A binder for this site on a PadR N-terminal domain-containing protein from Micrococcaceae has to meet two kinds of chemistry at once. Tyrosines and a tryptophan offer broad, water-shy faces, while the lysines, arginine and glutamates among them need polar partners or access to solvent.

Target sequence: MPAETGGFPRYPGTWQRALLPMCLLAGLENGSNHGYALAKKLEERGFSPLKGATLYPALGKLEEAGYIRGAWKEGRGAPGRKVYALTASGRERLRTLRMLWDSFQSTVSRPHEQ

Starting nanobody: QVQLQQSGGGLVQAGGSLRLSCAASGRNFRPYETGWFRQAPGKEREFVGGISLVTGRTTYADSVRGRFTISRDDAKATVYLQMNSLKPEDTAVYYCATEVVIEEEGKEEDEVIWGQGTQVTVSS

Predicted complex (target, then binder):
Amino acid sequence: MPAETGGFPRYPGTWQRALLPMCLLAGLENGSNHGYALAKKLEERGFSPLKGATLYPALGKLEEAGYIRGAWKEGRGAPGRKVYALTASGRERLRTLRMLWDSFQSTVSRPHEQ
Amino acid sequence: QVQLQQSGGGLVQAGGSLRLSCAASGRNFRPYETGWFRQAPGKEREFVGGISLVTGRTTYADSVRGRFTISRDDAKATVYLQMNSLKPEDTAVYYCATEVVIEEEGKEEDEVIWGQGTQVTVSS
Repeated sequence: MPAETGGFPRYPGTWQRALLPMCLLAGLENGSNHGYALAKKLEERGFSPLKGATLYPALGKLEEAGYIRGAWKEGRGAPGRKVYALTASGRERLRTLRMLWDSFQSTVSRPHEQ
Repeated sequence: QVQLQQSGGGLVQAGGSLRLSCAASGRNFRPYETGWFRQAPGKEREFVGGISLVTGRTTYADSVRGRFTISRDDAKATVYLQMNSLKPEDTAVYYCATEVVIEEEGKEEDEVIWGQGTQVTVSS
């Protein structure tokens, strides 16, 4: 692969925005977390820095759809903050999205050998 | 440099109403979530209710559902807690907490800011 010189993002921004909901769900599959921690984990894995103006509306849509549930929790010795967890339907949605991604990746890579 | 100023509160007879306010001030910040908490003497602090400042969705503890309502005025960066049908058991110090993103030098930091607390006393 070409080196990441010049500060270009590792992945196209349109891909990152499209896949953000699935990645946020995946970030919660092994336990609850607050939104800032999810964003930092995605950045560590190669996402461009995730602005609050992008992150929080995305979490809001997942919550409105019933895929995650937010609750204000008292911290372990720290001030409380809103923590998100997957719901049962969120786990099913993540499973479905992963299957669709596997299929879509194949479709995009070999759509008709043009 | 973001601060929350609480107001409202005081003494009220059982069955009465009070409205608490939680006003945010500062520069280069955007609030995303506000929660209300309360702590009675000798007890642990407990969640009362919260509002998403993105979606407007509210949630409430079972002990206050149907009696307390959270609303907001975005122009004033203020969140309100309307407390109706108050009971002596609602006596506590009430706190608001707001999750904000503060922007400085092109970077964002997420913080939770707490208000100073407001005493609510409900007499029987």

Numbering is sequential along each chain, with no antibody scheme applied. Nothing here was measured: structures were predicted, and every binding outcome was inferred from them. Each mutant was made from the best nanobody so far, the parent, and compared with it.

The first mutant was R30N/E109I/D110G/E111S. In CDR3, D110 had packed against the target's Y36, hydrogen-bonded to its Y56 and formed a salt bridge with its R81. R30 grazed target A53, E109 grazed Y36, and E111 had no lasting partner. So edited, the nanobody was predicted to bind far more strongly, and it became the parent. G110 and I109 only skimmed Y36, but the binder's Y32 gained packing on target A53 and its E99 reached the backbone of target K82. Shedding three acids or gaining glycine's flexibility may have helped the loop settle, though no single mutation could be credited.

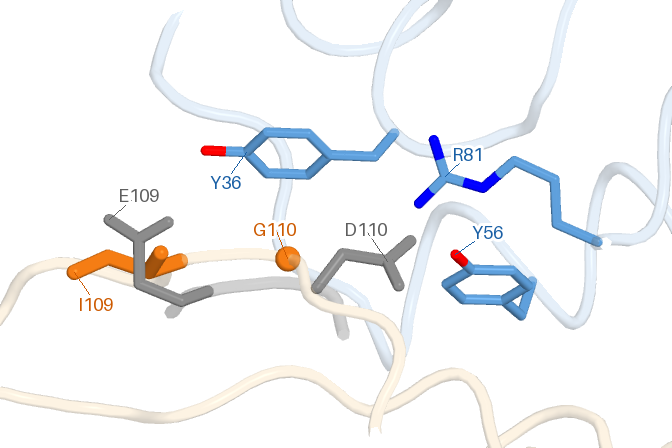
D110G and E109I by target Y36, Y56 and R81, with old side chains gray, new ones orange and target residues blue. These views use one predicted model apiece and draw its polar contacts as dashes; the description keeps to bonds found in a majority of the models.

Next came Y32T/T34I/T59V/V101Y. In CDR1, Y32 had rested on target G52, A53 and Y56 and hydrogen-bonded to the A53 backbone. T34 and T59 brushed target W72, while V101 brushed G52 and Y56. Computed binding was much weaker, with no reliable placement on the target. Threonine cannot span what a tyrosine ring covers, making Y32T a plausible cause.

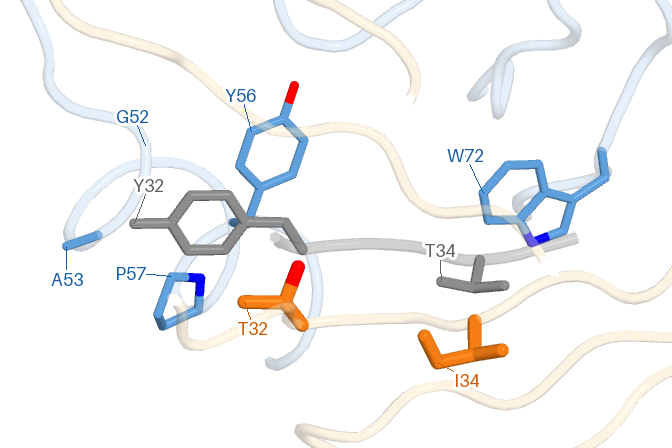
Y32T and T34I near target G52, A53, Y56 and W72.

G35Y/E99D changed a glycine at the edge of target W72 and a CDR3 glutamate that lay against target R81, hydrogen-bonding to Y56 and the K82 backbone. This variant probably bound far less strongly, the prediction yielding no trustworthy complex. Tyrosine may not have fitted the glycine's space, or aspartate may have been too short to reach the glutamate's partners.

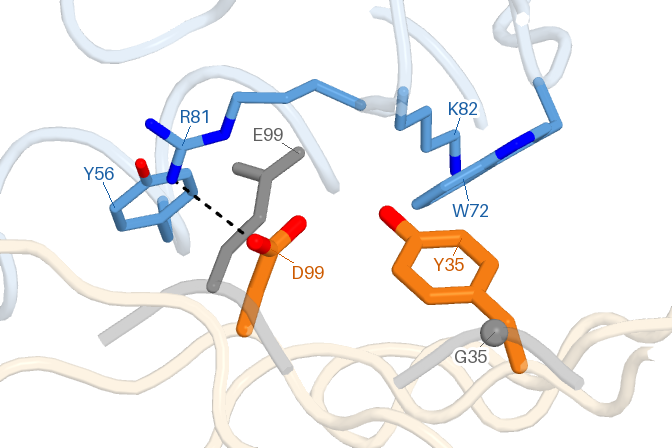
E99D and G35Y with target Y56, W72, R81 and K82.

V101Y/V112S replaced two CDR3 valines, the first just reaching target G52 and Y56, the second leaning on R81. With these mutations, binding was expected to strengthen, and both were carried forward. Y101 spread across the target's Y36, K51, G52 and Y56, while S112 stayed against R81 and hydrogen-bonded to the G80 backbone. The ring appeared to cover surface that valine could not, and the hydroxyl suited an exposed loop backbone. The binder's E33 also gained packing on Y56, and its A97 on G80.

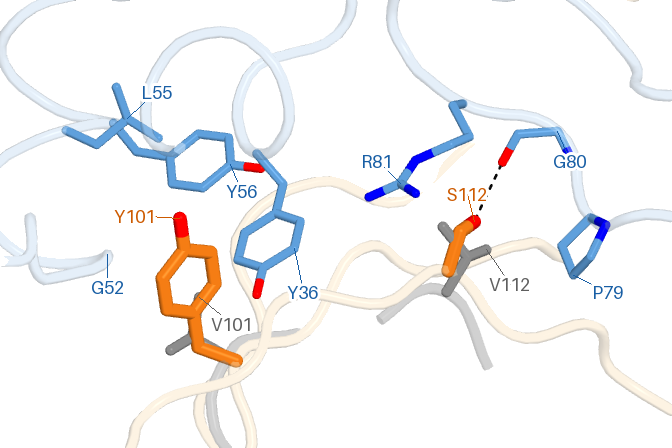
V101Y and V112S among target Y36, G52, Y56, G80 and R81.

N30R/I109E restored two starting residues. N30 had no persistent contact, and I109 sat at the fringe of target Y36. Modelled binding was about as strong as before, so the parent stayed. R30 grazed target A53 and E109 grazed Y36, probably too peripherally to matter much.

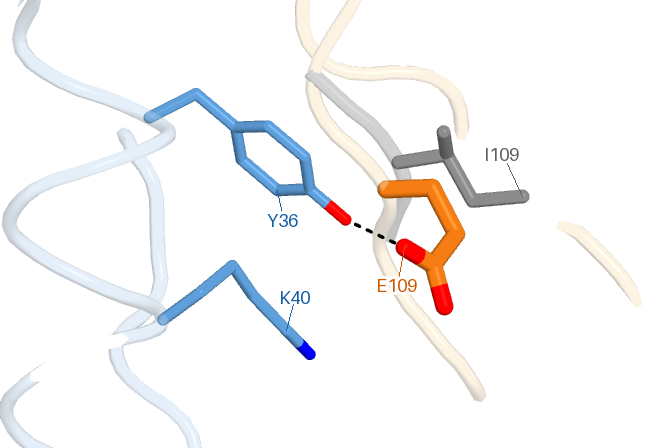
I109E beside target Y36 and K40.

T34N/S111E altered residues that lightly touched target W72 and R81, respectively. The variant was predicted to bind about equally well and was not kept. Both contacts remained faint, with no salt bridge from the new glutamate, while the binder's W114 traded target A78 for E74.

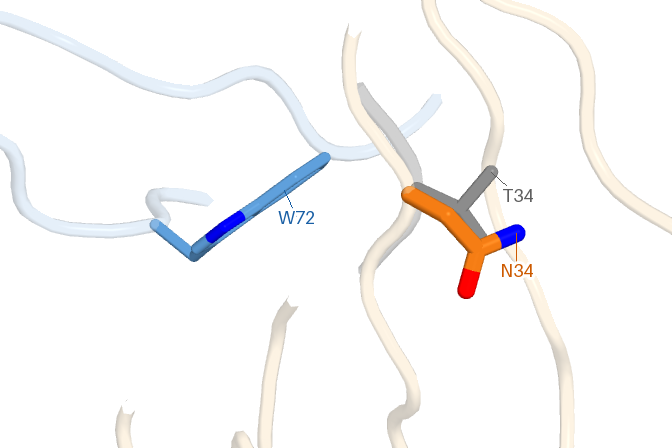
T34N beside target W72.

N30R/S111E paired mutations at the partnerless N30 and at S111, on the margin of target R81. This nanobody was expected to bind more strongly and became the parent. R30 skimmed target A53, E111 skimmed R81, and the binder's W114 again moved from A78 to E74. These contacts did not explain the gain, since each mutation had already appeared in a neutral mutant.

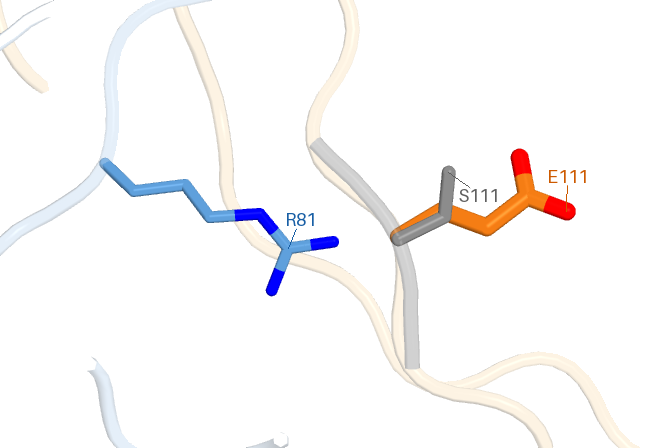
S111E beside target R81.

T34L/G110F enlarged two residues with only glancing contacts, T34 with target W72 and G110 with Y36 and R81. Computed binding fell steeply, and no convincing complex emerged. Phenylalanine may have crowded CDR3 or denied it a turn that glycine allows, though the leucine could also have been responsible.

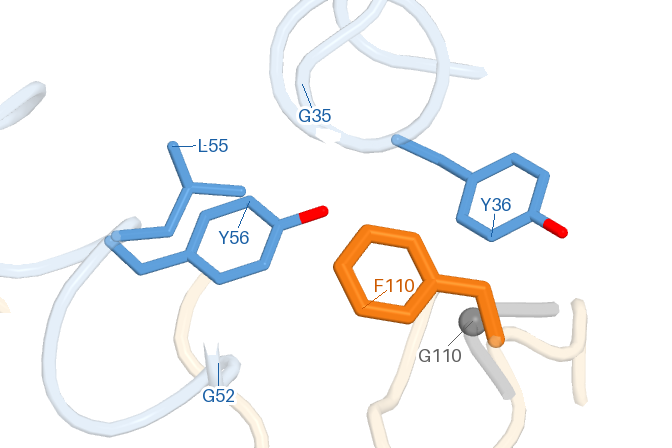
G110F near target Y36, G52, L55 and Y56.

R30T/T34I/V54N/Y101F touched all three CDRs. R30 and T34 had brushed target A53 and W72, V54 had packed on P57, and Y101 had covered the patch around Y36 and Y56. The variant probably bound far more weakly, as the prediction could not place it with confidence. Polar asparagine seemed a poor match for proline's hydrocarbon ring, but this was also another unsuccessful mutant with a bulky aliphatic residue at binder position 34.

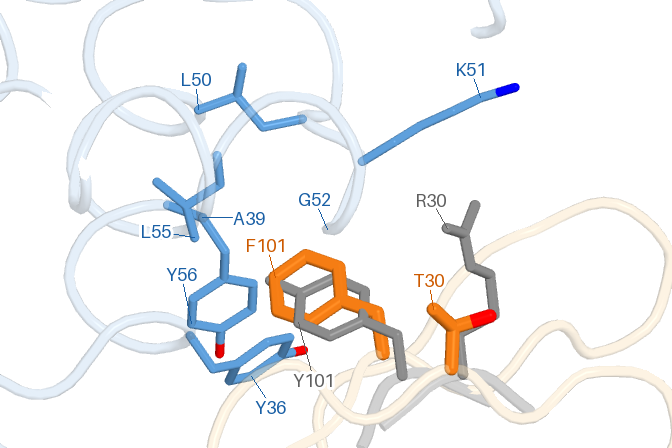
Y101F and R30T, with target Y36, K51, G52 and Y56.

I109P/S112V changed the isoleucine bordering target Y36 and the serine bonded to the G80 backbone. With this pair, the nanobody was predicted to bind much less strongly. P109 packed on Y36 and V112 on R81, but the hydrogen bond disappeared, as did the binder's E33 packing on Y56 and A97 packing on G80. Losing the hydroxyl seemed to undo earlier gains, and proline may also have constrained the loop.

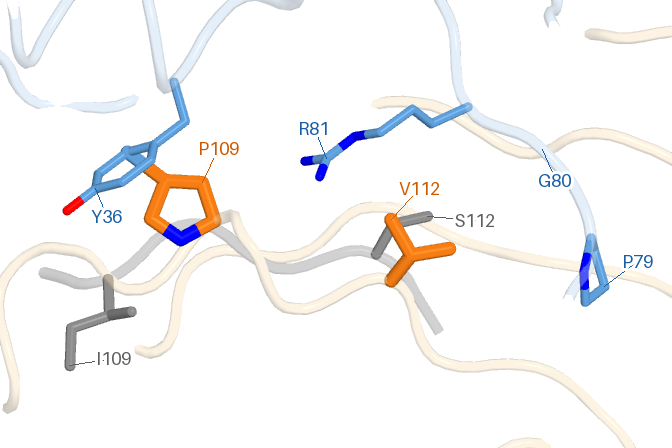
S112V and I109P by target Y36, P79, G80 and R81.

Y32S/V54L/E99Y/E108P altered Y32 on the target's G52 to Y56 stretch, V54 on its P57, and E99 by its Y56, R81 and K82. E108 had lain against target K51 and hydrogen-bonded to the G52 backbone. Modelled binding was far weaker, without a dependable pose. Stripping away a ring and two well-connected acids was probably too much, though their shares could not be separated.

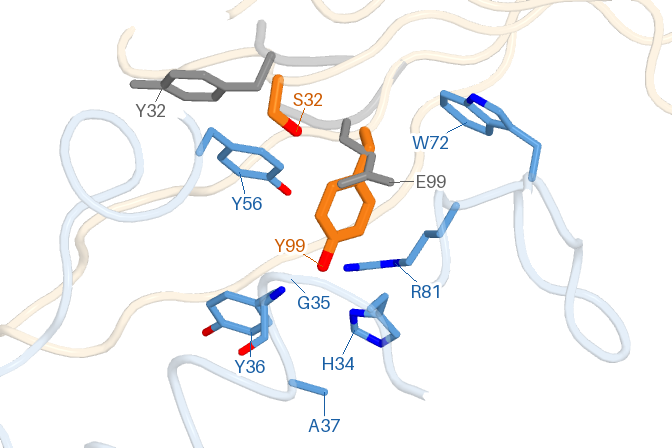
E99Y and Y32S, with the variant laid onto the parent's pose, near target Y36, Y56, W72 and R81.

T55S/Y101F trimmed a methyl from T55, which grazed target G60, and the hydroxyl from Y101, which lay over Y36, K51, G52 and Y56. The variant was expected to bind about as well, leaving the parent unchanged. S55 drifted out of contact, but F101 kept all the tyrosine's partners. The ring therefore seemed to be what mattered, and Y101F was unlikely to explain the earlier loss with R30T/T34I/V54N/Y101F.

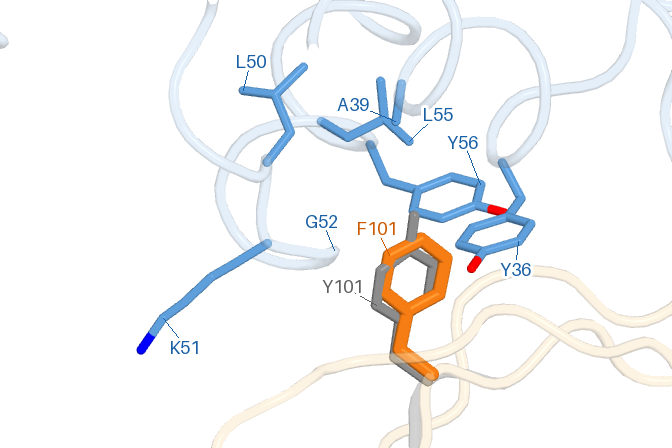
Y101F among target Y36, K51, G52, L55 and Y56.

Y101V/G110D returned starting residues in place of that ring and of the glycine skirting target Y36 and R81. So changed, the nanobody was predicted to bind far more weakly, with no credible placement. Removing the ring while putting an acid back into an already acidic loop may have compounded the damage.

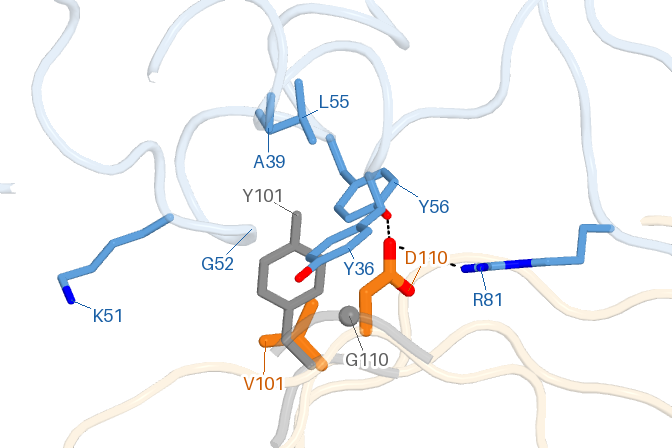
Y101V and G110D near target Y36, K51, Y56 and R81.

Y32R/I109L exchanged the tyrosine seated on target G52, A53 and Y56 and the isoleucine just touching Y36. Computed binding was much weaker, and the complex was left uncertain. The swap to leucine was conservative and peripheral, so the likelier cause was a flexible, charged arginine replacing a flat ring.

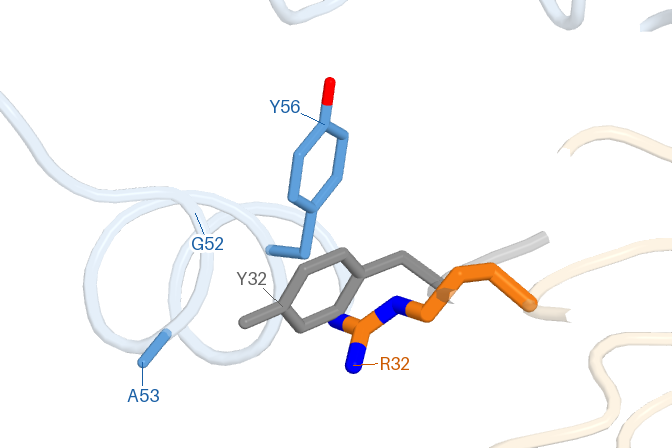
Y32R beside target G52, A53 and Y56.

G110S/E111K changed neighbours that both grazed target R81, with G110 also near Y36. This variant was predicted to bind far less strongly. S110 packed on Y36 and hydrogen-bonded to R81, but the binder's E99 lost its bond to the K82 backbone, Y101 left K51, and A97 left G80. Serine may have reshaped the loop, and K111 put a positive charge near R81.

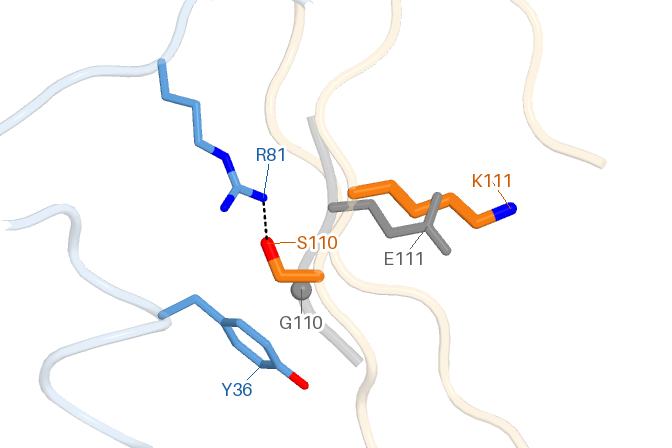
G110S and E111K by target Y36 and R81.

E33D/R57S shortened two side chains. E33 had packed on target Y56, W72 and K82, forming a salt bridge with the lysine, and R57 in CDR2 had rested on target E64. With these mutations, binding was expected to weaken. D33 kept the packing but lost the salt bridge, S57 had no regular partner, and the binder's E99 lost its hydrogen bond to Y56. Both replacements seemed to lack the reach to meet an opposite charge.

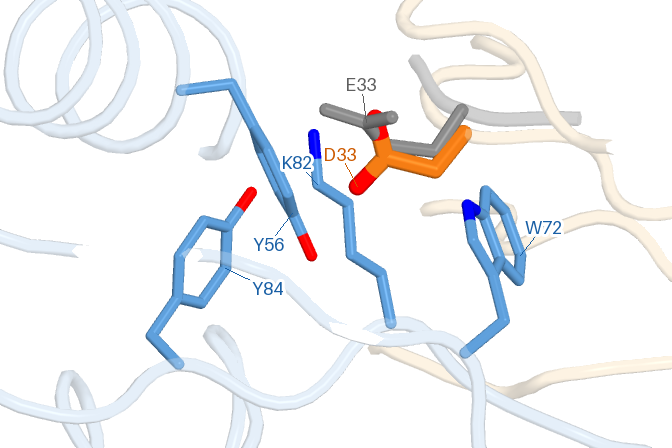
E33D among target Y56, W72, K82 and Y84.

Y32R/R57K/E99F/Y101S replaced both tyrosines flanking target G52 and Y56, the arginine on E64, and the glutamate bonded to Y56 and K82. Modelled binding was far weaker, with no settled pose. Phenylalanine cannot supply glutamate's side-chain hydrogen bonds, and the loss of both tyrosine rings probably added to the cost.

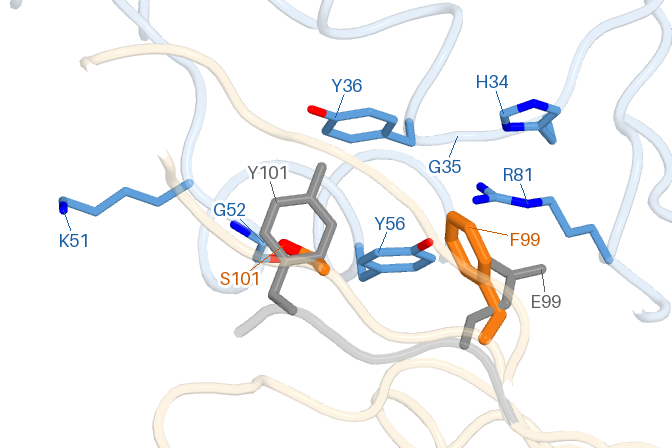
E99F and Y101S, with the variant laid onto the parent's pose, near target Y36, K51, Y56 and R81.

The best design overall was the parent produced by N30R/S111E. It differed from the start by V101Y/E109I/D110G/V112S, had a confidently modelled interface, and was predicted to bind far more strongly.

Final nanobody: QVQLQQSGGGLVQAGGSLRLSCAASGRNFRPYETGWFRQAPGKEREFVGGISLVTGRTTYADSVRGRFTISRDDAKATVYLQMNSLKPEDTAVYYCATEVYIEEEGKEIGESIWGQGTQVTVSS

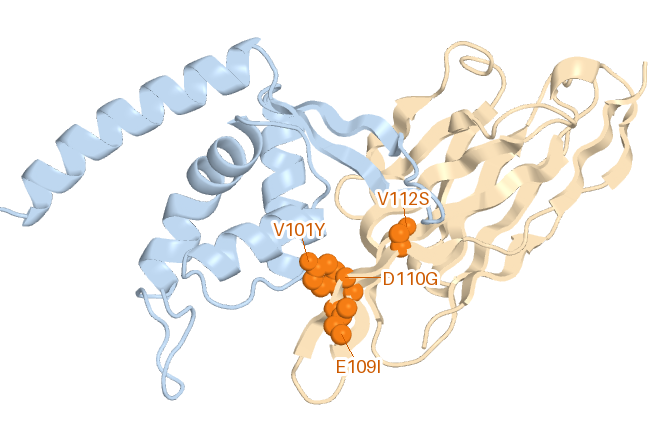
The whole final complex, with the target pale blue, the binder pale orange and side chains that differ from the start as orange spheres.

The predictions favored aromatic rings over the target's G52 and Y56: tyrosine at binder position 32, and tyrosine or phenylalanine at 101. Around them, they favored full-length glutamates at 33 and 99 to reach target K82 and Y56, a serine at 112 for the G80 backbone, and glycine at 110. The best model also kept the binder's V54 on target P57, R57 on E64 and E108 on K51, while framework F37 and F47 covered W72, R45 paired with E74, and W114 lay on P79 and G80.

Mutants that removed those rings, shortened or replaced those glutamates, gave position 110 a side chain, or added hydrophobic bulk at 34 or 35 all had weaker predicted binding, although each carried other mutations too. Extra local contacts, as at 109 and 110, were no guarantee of a better prediction when contacts elsewhere were lost.